# Reading a nanobody interface, mutant by mutant

The target is a peptidase A2 domain-containing protein from Thermoprotei.

Target sequence: MRLGHGGEFTFKPVKWYVGHVWVEVIVGNLEGTARRSVKALVDTGATLTVLPRWLAEELGIKPHAVSRVETGAGVITMERGRAYVEIAGRGEVVPVLISDVIDKVLVGMTTLEVLELEVDPITGQLKERALMLYTAGVR

Starting nanobody, numbered sequentially rather than by an antibody scheme: QLQLVESGGGLVQAGGSMRLSCAASGTLGISAFGWHRQAPGKQRELVAKIIGELIKYDDSVKGRFTISRDNTKNTVYLQMNSLKVEDTAVYYCAAGTYENIGGWYWGQGTQVTVSS

Predicted structure:
Amino acid sequence: MRLGHGGEFTFKPVKWYVGHVWVEVIVGNLEGTARRSVKALVDTGATLTVLPRWLAEELGIKPHAVSRVETGAGVITMERGRAYVEIAGRGEVVPVLISDVIDKVLVGMTTLEVLELEVDPITGQLKERALMLYTAGVR
Amino acid sequence: QLQLVESGGGLVQAGGSMRLSCAASGTLGISAFGWHRQAPGKQRELVAKIIGELIKYDDSVKGRFTISRDNTKNTVYLQMNSLKVEDTAVYYCAAGTYENIGGWYWGQGTQVTVSS
């Protein structure tokens, strides 16, 4: 396997200025027994969606792994779980990081891609996009 | 760069009250505040934290201590009532930001001494 470790997941802070993209998201556990609608910040600089610990605990989302995460402050270790995430009627179970120090959900790039969404750079809102598939041997 | 400055510590009689303050300076969005304490020869331990609207206390201080924050001043407070000799420690302010989601920033600490 040529899979990399250490620093594979990245987090870049959301810039605090006009043009931040906020969305309503539904976050739920895998069992479908608990869900919560929250206002979340789209952070395309983050590989994975990040949940605040309070929300993970409320929903019974238990971490099953740890991940090395590259940040502006260096490489750190964060707990990782899985959660149901729904935006604009599109929902999937996705990997998530869990943070002890934030109070809002940060929607990461892989979640947007799986939900077939992207940020429209003109409006600053989410829009639909087609999935991209590139395979070895197709040139 | 985030800086945290604690104030309000000192000497107090058992049964008394004291209010700690911690002002955060910088332009970072602060998502969380906490108070920790370290007694001589012991590990630093959580006293209280506030993350958004969520407040949590260590069991040893529930009903006696109250954490609060003033977002307009980027300041967190710890009101400590019914103080016991066991509450004697250095109290550290902590803060979390959206720029560093995996870590806390720490103040220098303020001494609280409870005499019998």

Every structure and outcome here is a computer prediction, with no lab measurement behind it.

## CDR2 and CDR3

Problem: Should L54Y be avoided?

Solution: Not necessarily; it is predicted to be neutral, so the starting design remains the current lead. Leucine and tyrosine at this CDR2 position both rest against the target's helical W54.

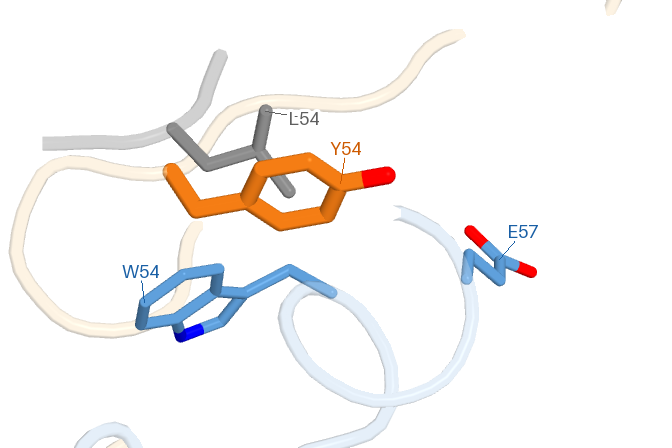
L54Y near target W54 and E57, with the old side chain gray, the new one orange and target residues blue. In every panel, a dashed line is a polar contact in that particular model; the text counts only contacts that most of the models share.

Problem: Does I101F cost us anything in binding?

Solution: No, predicted binding holds, and the lead stays. In CDR3, phenylalanine keeps target V50, M78 and a backbone hydrogen bond to S99, trading F11 and I102 for V69 and L106. Binder Y98 loses its hydrogen bonds to the target backbone, apparently at no net cost.

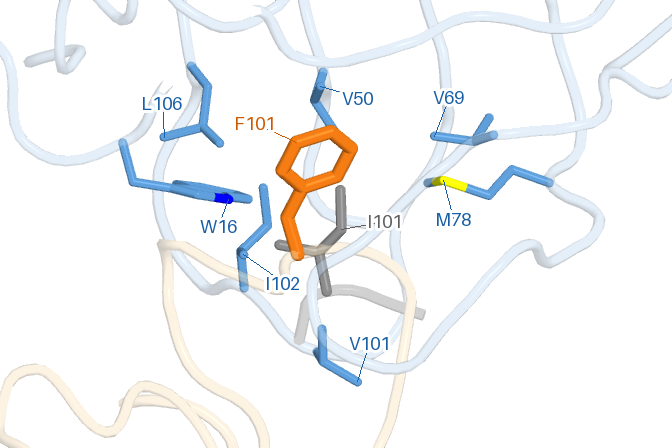
I101F among target V50, V69, M78, I102 and L106.

Problem: Does I51H compromise recognition of the target?

Solution: Yes, predicted recognition suffers badly. CDR2's I51 lies against target D103, while the mutant cannot be placed reliably. A polar ring may fit poorly here.

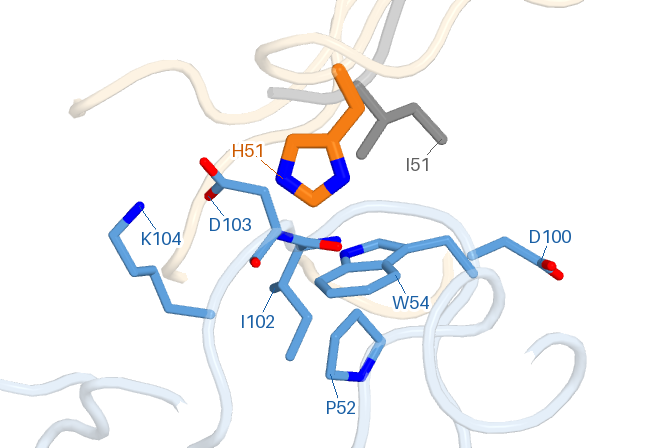
I51H overlaid on the earlier pose, near target I102, D103 and K104.

Problem: If Y98W were built, would it beat the current lead?

Solution: Probably not; it is expected to fall short. CDR3's Y98 contacts target I102, K104 and L106, and hydrogen-bonds to D103 and the backbone of D103 and K104. Tryptophan's placement is uncertain, but losing the hydroxyl may matter.

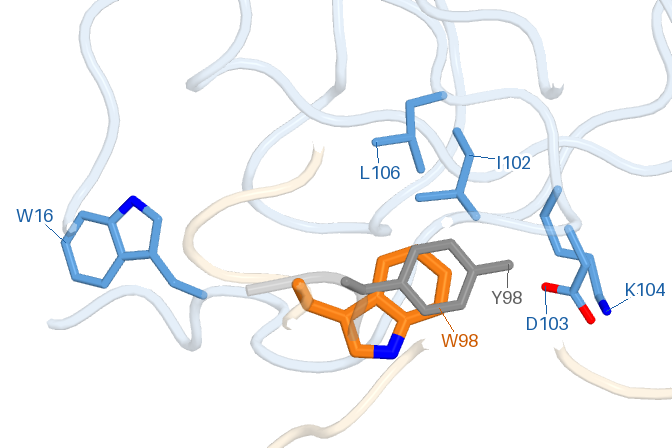
Y98W beside target I102, D103, K104 and L106.

## Around the target's V101 loop

Problem: Should the combination of S31V, G96A and N100S be avoided?

Solution: Yes, predicted binding drops steeply. CDR1's S31 hydrogen-bonds to the backbone of target V101, which CDR3's G96 and N100 only graze. Valine lacks serine's hydroxyl, but with an uncertain pose and simultaneous mutations, none can be singled out.

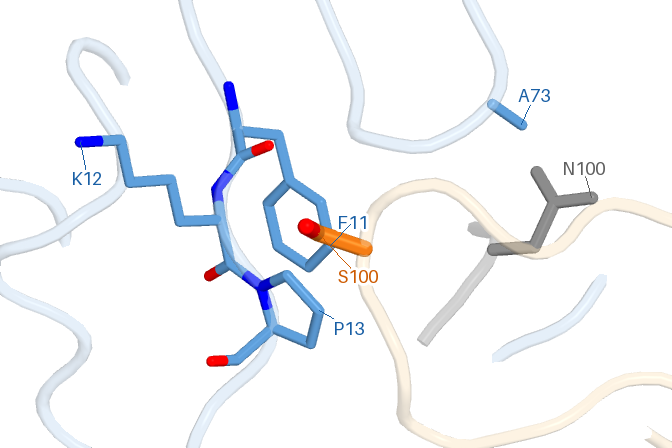
N100S overlaid on the earlier pose, near target F11, P13 and A73.

Problem: Does T97I cost us any binding?

Solution: Yes, the predicted loss is large. CDR3's T97 only brushes target V101 and I102, and the mutant has no dependable pose, so the contacts leave this unexplained.

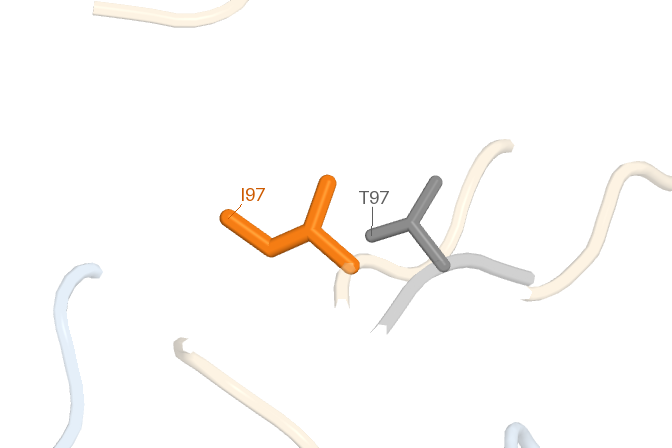
T97I, with no target residue close enough to draw.

Problem: Does E99Y compromise recognition?

Solution: Yes, severely, according to the prediction. CDR3's E99 rests on target P13. A bulky ring may not fit there, though the mutant's placement is too uncertain to tell.

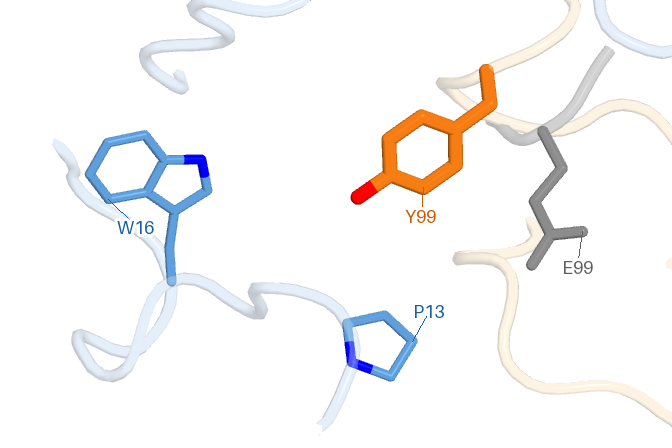
E99Y near target P13 and W16.

Problem: Would an I51V mutant outdo the current lead?

Solution: Most likely, yes; predicted binding improves, and it becomes the current lead. Valine keeps the contact with target D103 and adds I102. The shorter branched side chain may let this loop settle more snugly.

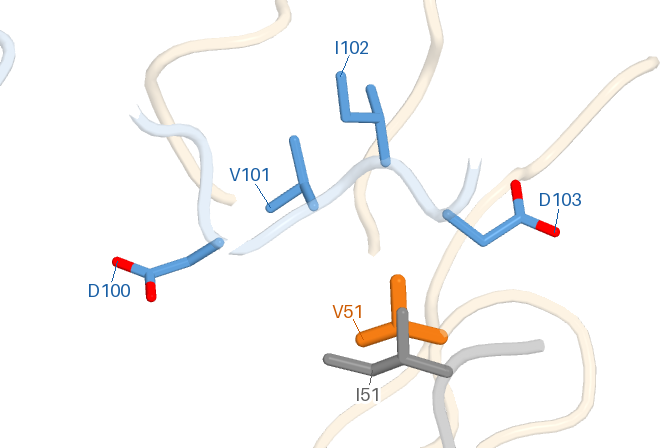
I51V beside target D100, V101, I102 and D103.

Problem: Should we avoid combining A32W, V51Y and I101V?

Solution: Yes, predicted binding drops. The nanobody adopts a different pose. Binder position 32 leaves target V101 for Y84, while position 51 leaves target I102 and D103 for G32, Y84 and a hydrogen bond to N29's backbone. Binder position 101 moves from the target's M78 patch to R82, V93, V94 and P95. The larger rings may crowd the original site, but no mutation is isolated.

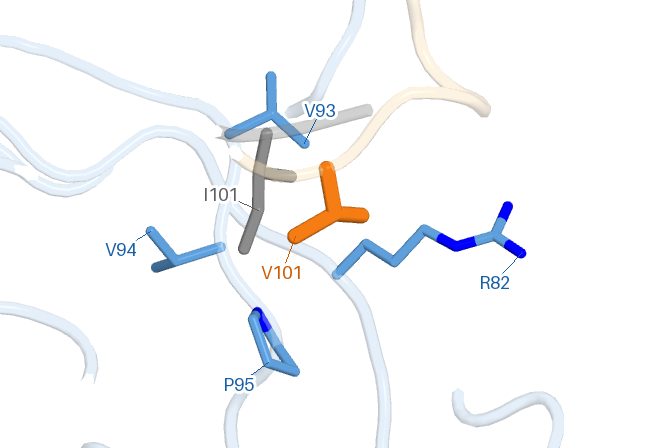
I101V with the old binder overlaid on the new pose, near target R82, V93, V94 and P95.

Problem: Does S31Q carry a binding cost?

Solution: Yes, modelled binding weakens. Glutamine merely skims target V101, I102 and D103, giving up serine's hydrogen bond, and binder Y98 loses its bonds to the target backbone. A short hydroxyl side chain seems better matched to the gap.

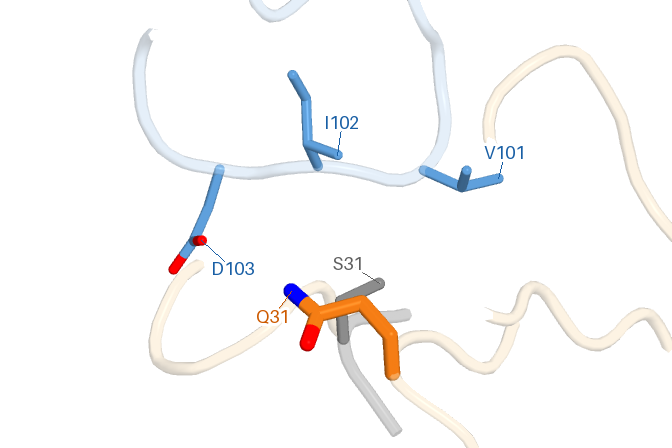
S31Q beside target V101, I102 and D103.

## Along CDR3

Problem: Does G102P compromise recognition?

Solution: Yes, predicted recognition falls sharply. Binder G102 lightly touches target I76, M78 and V101, and the mutant has no reliable placement. Proline may forbid a backbone shape that glycine allows.

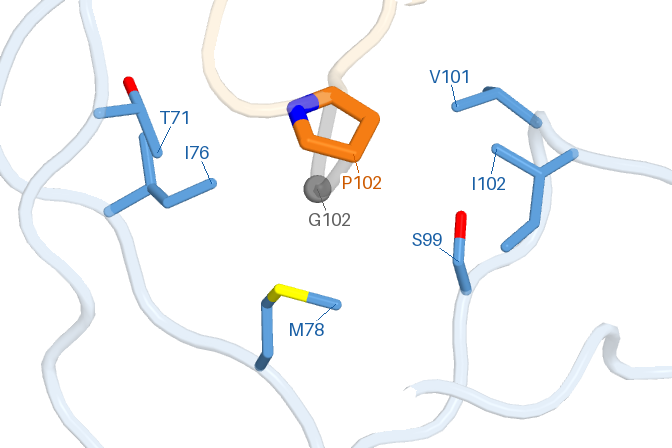
G102P overlaid on the earlier pose, near target I76, M78 and V101.

Problem: Would a mutant carrying T97V, Y98R and I101L beat the current lead?

Solution: Probably not; it is predicted to bind less well. Binder position 97 still grazes target V101, and leucine keeps most of isoleucine's contacts, swapping target V50 for V101. Arginine loses tyrosine's hydrogen bonds and scarcely reaches target L41 and L106. That is a plausible cause, though untested alone.

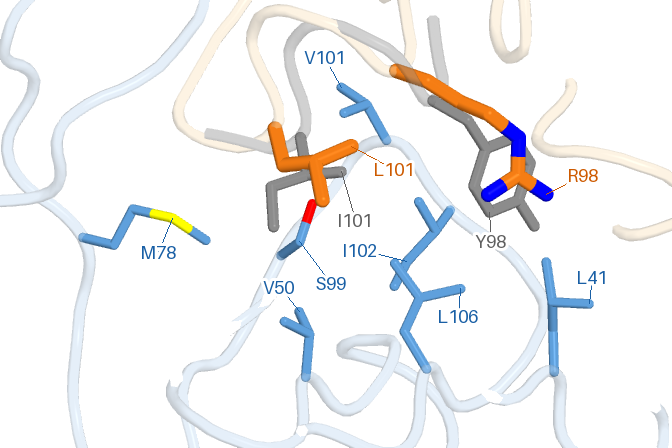
I101L and Y98R among target L41, V50, M78, I102 and L106.

Problem: Should N100I be avoided?

Solution: Yes, computed binding declines. Asparagine's glancing contacts give way to packing against target T71 and G72, while binder I101 trades target M78 for L106. The new contact may pull its neighbor out of position.

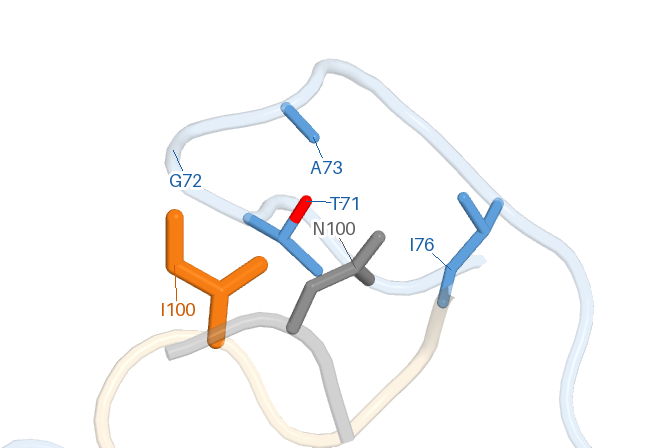
N100I near target T71, G72, A73 and I76.

## The target's helix and the surrounding binder loops

Problem: With V51 in place, does L54Y cost us anything?

Solution: No, it gains predicted binding and becomes the current lead. Either side chain leans on target W54. The same mutation is neutral alongside binder I51, so background may matter, but the contacts do not explain the difference.

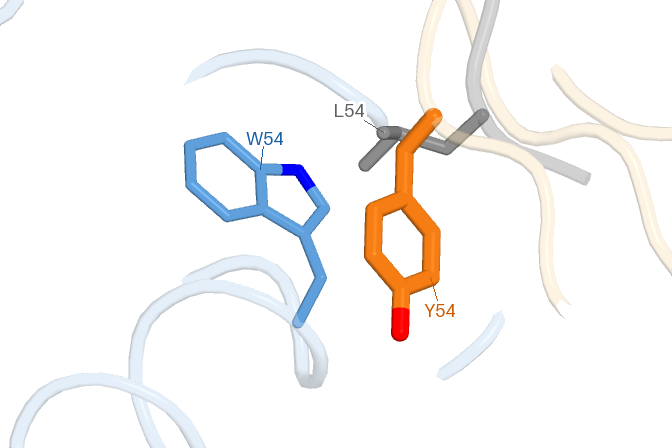
L54Y beside target W54.

Problem: Does Y98E compromise recognition?

Solution: Yes, predicted recognition is far poorer. Glutamate forms a salt bridge with target K104, and binder W104 picks up target D100. However, tyrosine's packing and hydrogen bonds disappear, and a negative charge now sits near target D103. Those penalties probably outweigh the gains.

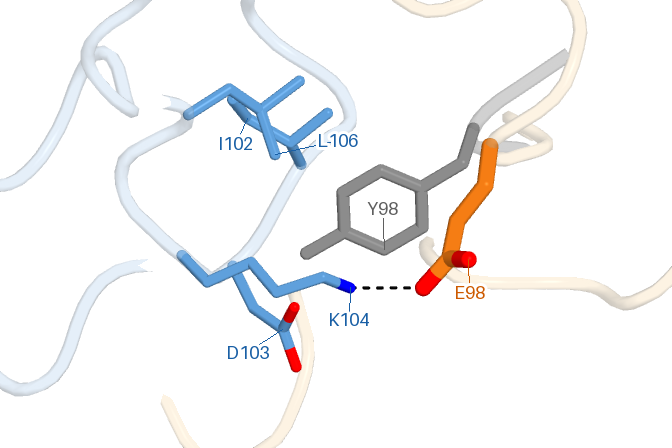
Y98E beside target I102, D103, K104 and L106.

Problem: If I101P were built, would it beat the current lead?

Solution: Probably not; it is expected to fall short. Proline keeps the backbone bond to target S99 but exchanges F11, V50, M78 and I102 for L106. Binder Y98 also loses its bonds to the target backbone. Reduced hydrophobic packing, with little to offset it, may be the cost.

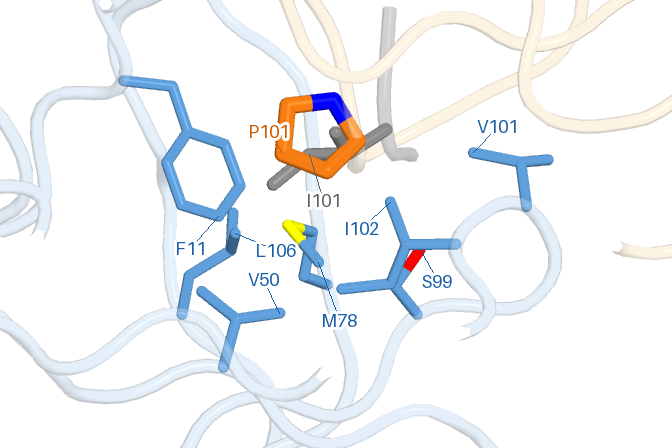
I101P among target F11, V50, M78, S99, I102 and L106.

Problem: Should the combination of G29W, Y54R and I101P be avoided?

Solution: No, it boosts predicted binding and becomes the current lead. Where CDR1's glycine has no steady contact, tryptophan lies against target H20, W22 and L41. Arginine still rests on target W54, despite the like charge of target R36 nearby. Proline keeps the target S99 bond and I102, trading F11, V50 and M78 for L106.

The pose also shifts: binder S31 gains target I102, binder V51 gains target V101, and binder Y98 loses target L106 and its bonds to the target backbone. Since I101P alone hurts, the new aromatic patch may compensate, but no mutant isolates its contribution.

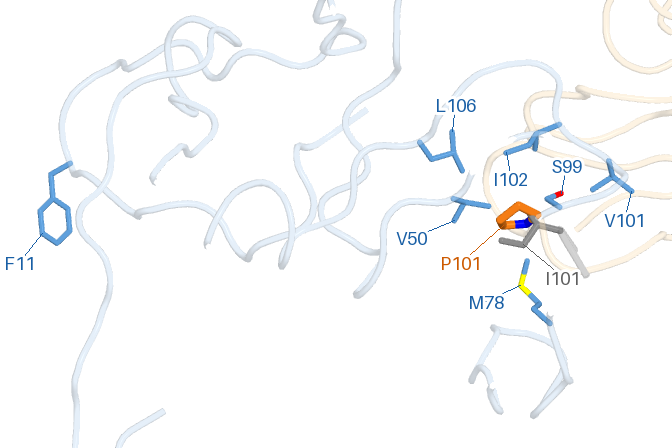
I101P in the combined mutant, with target M78, S99, I102 and L106.

## What the target wants

The best design overall carries G29W, I51V, L54R and I101P relative to the start, and is predicted to bind far better, with a confidently modelled interface.

Final sequence: QLQLVESGGGLVQAGGSMRLSCAASGTLWISAFGWHRQAPGKQRELVAKIVGERIKYDDSVKGRFTISRDNTKNTVYLQMNSLKVEDTAVYYCAAGTYENPGGWYWGQGTQVTVSS

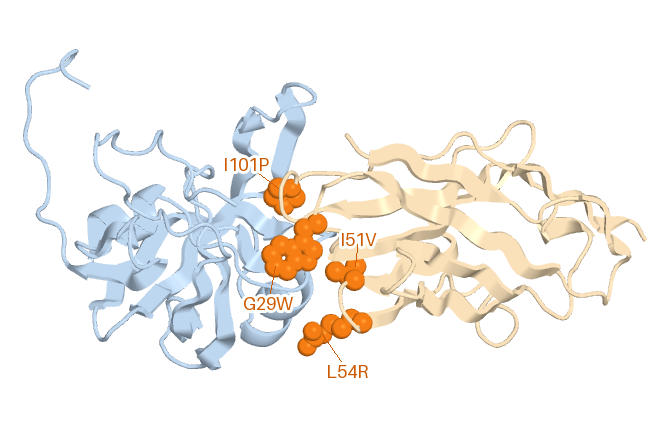
The final complex, with the target pale blue, the binder pale orange and side chains that differ from the start as orange spheres.

The predictions favor a binder that surrounds the target's D100 to D103 loop. Binder A32, V51 and W104 supply nonpolar contacts to target V101, while binder S31 and K49 hydrogen-bond to the loop's backbone. Among the side chains tried, position 31 does best with serine's short hydroxyl, 51 with compact valine, and 98 with tyrosine, which both contacts target I102 and bonds to D103.

Binder position 101 pairs a backbone bond to target S99 with a hydrophobic side chain, though proline succeeds only in combination. Position 54 accepts several side chains able to lie against target W54, and tryptophan at binder position 29 extends the best design's interface toward target W22.

The predictions disfavor histidine at binder position 51, glutamine at 31, and replacing Y98, especially with an acid. They also argue against isoleucine at 97 or 100, tyrosine at 99 and proline at 102: even CDR3 residues with little target contact can be costly to change.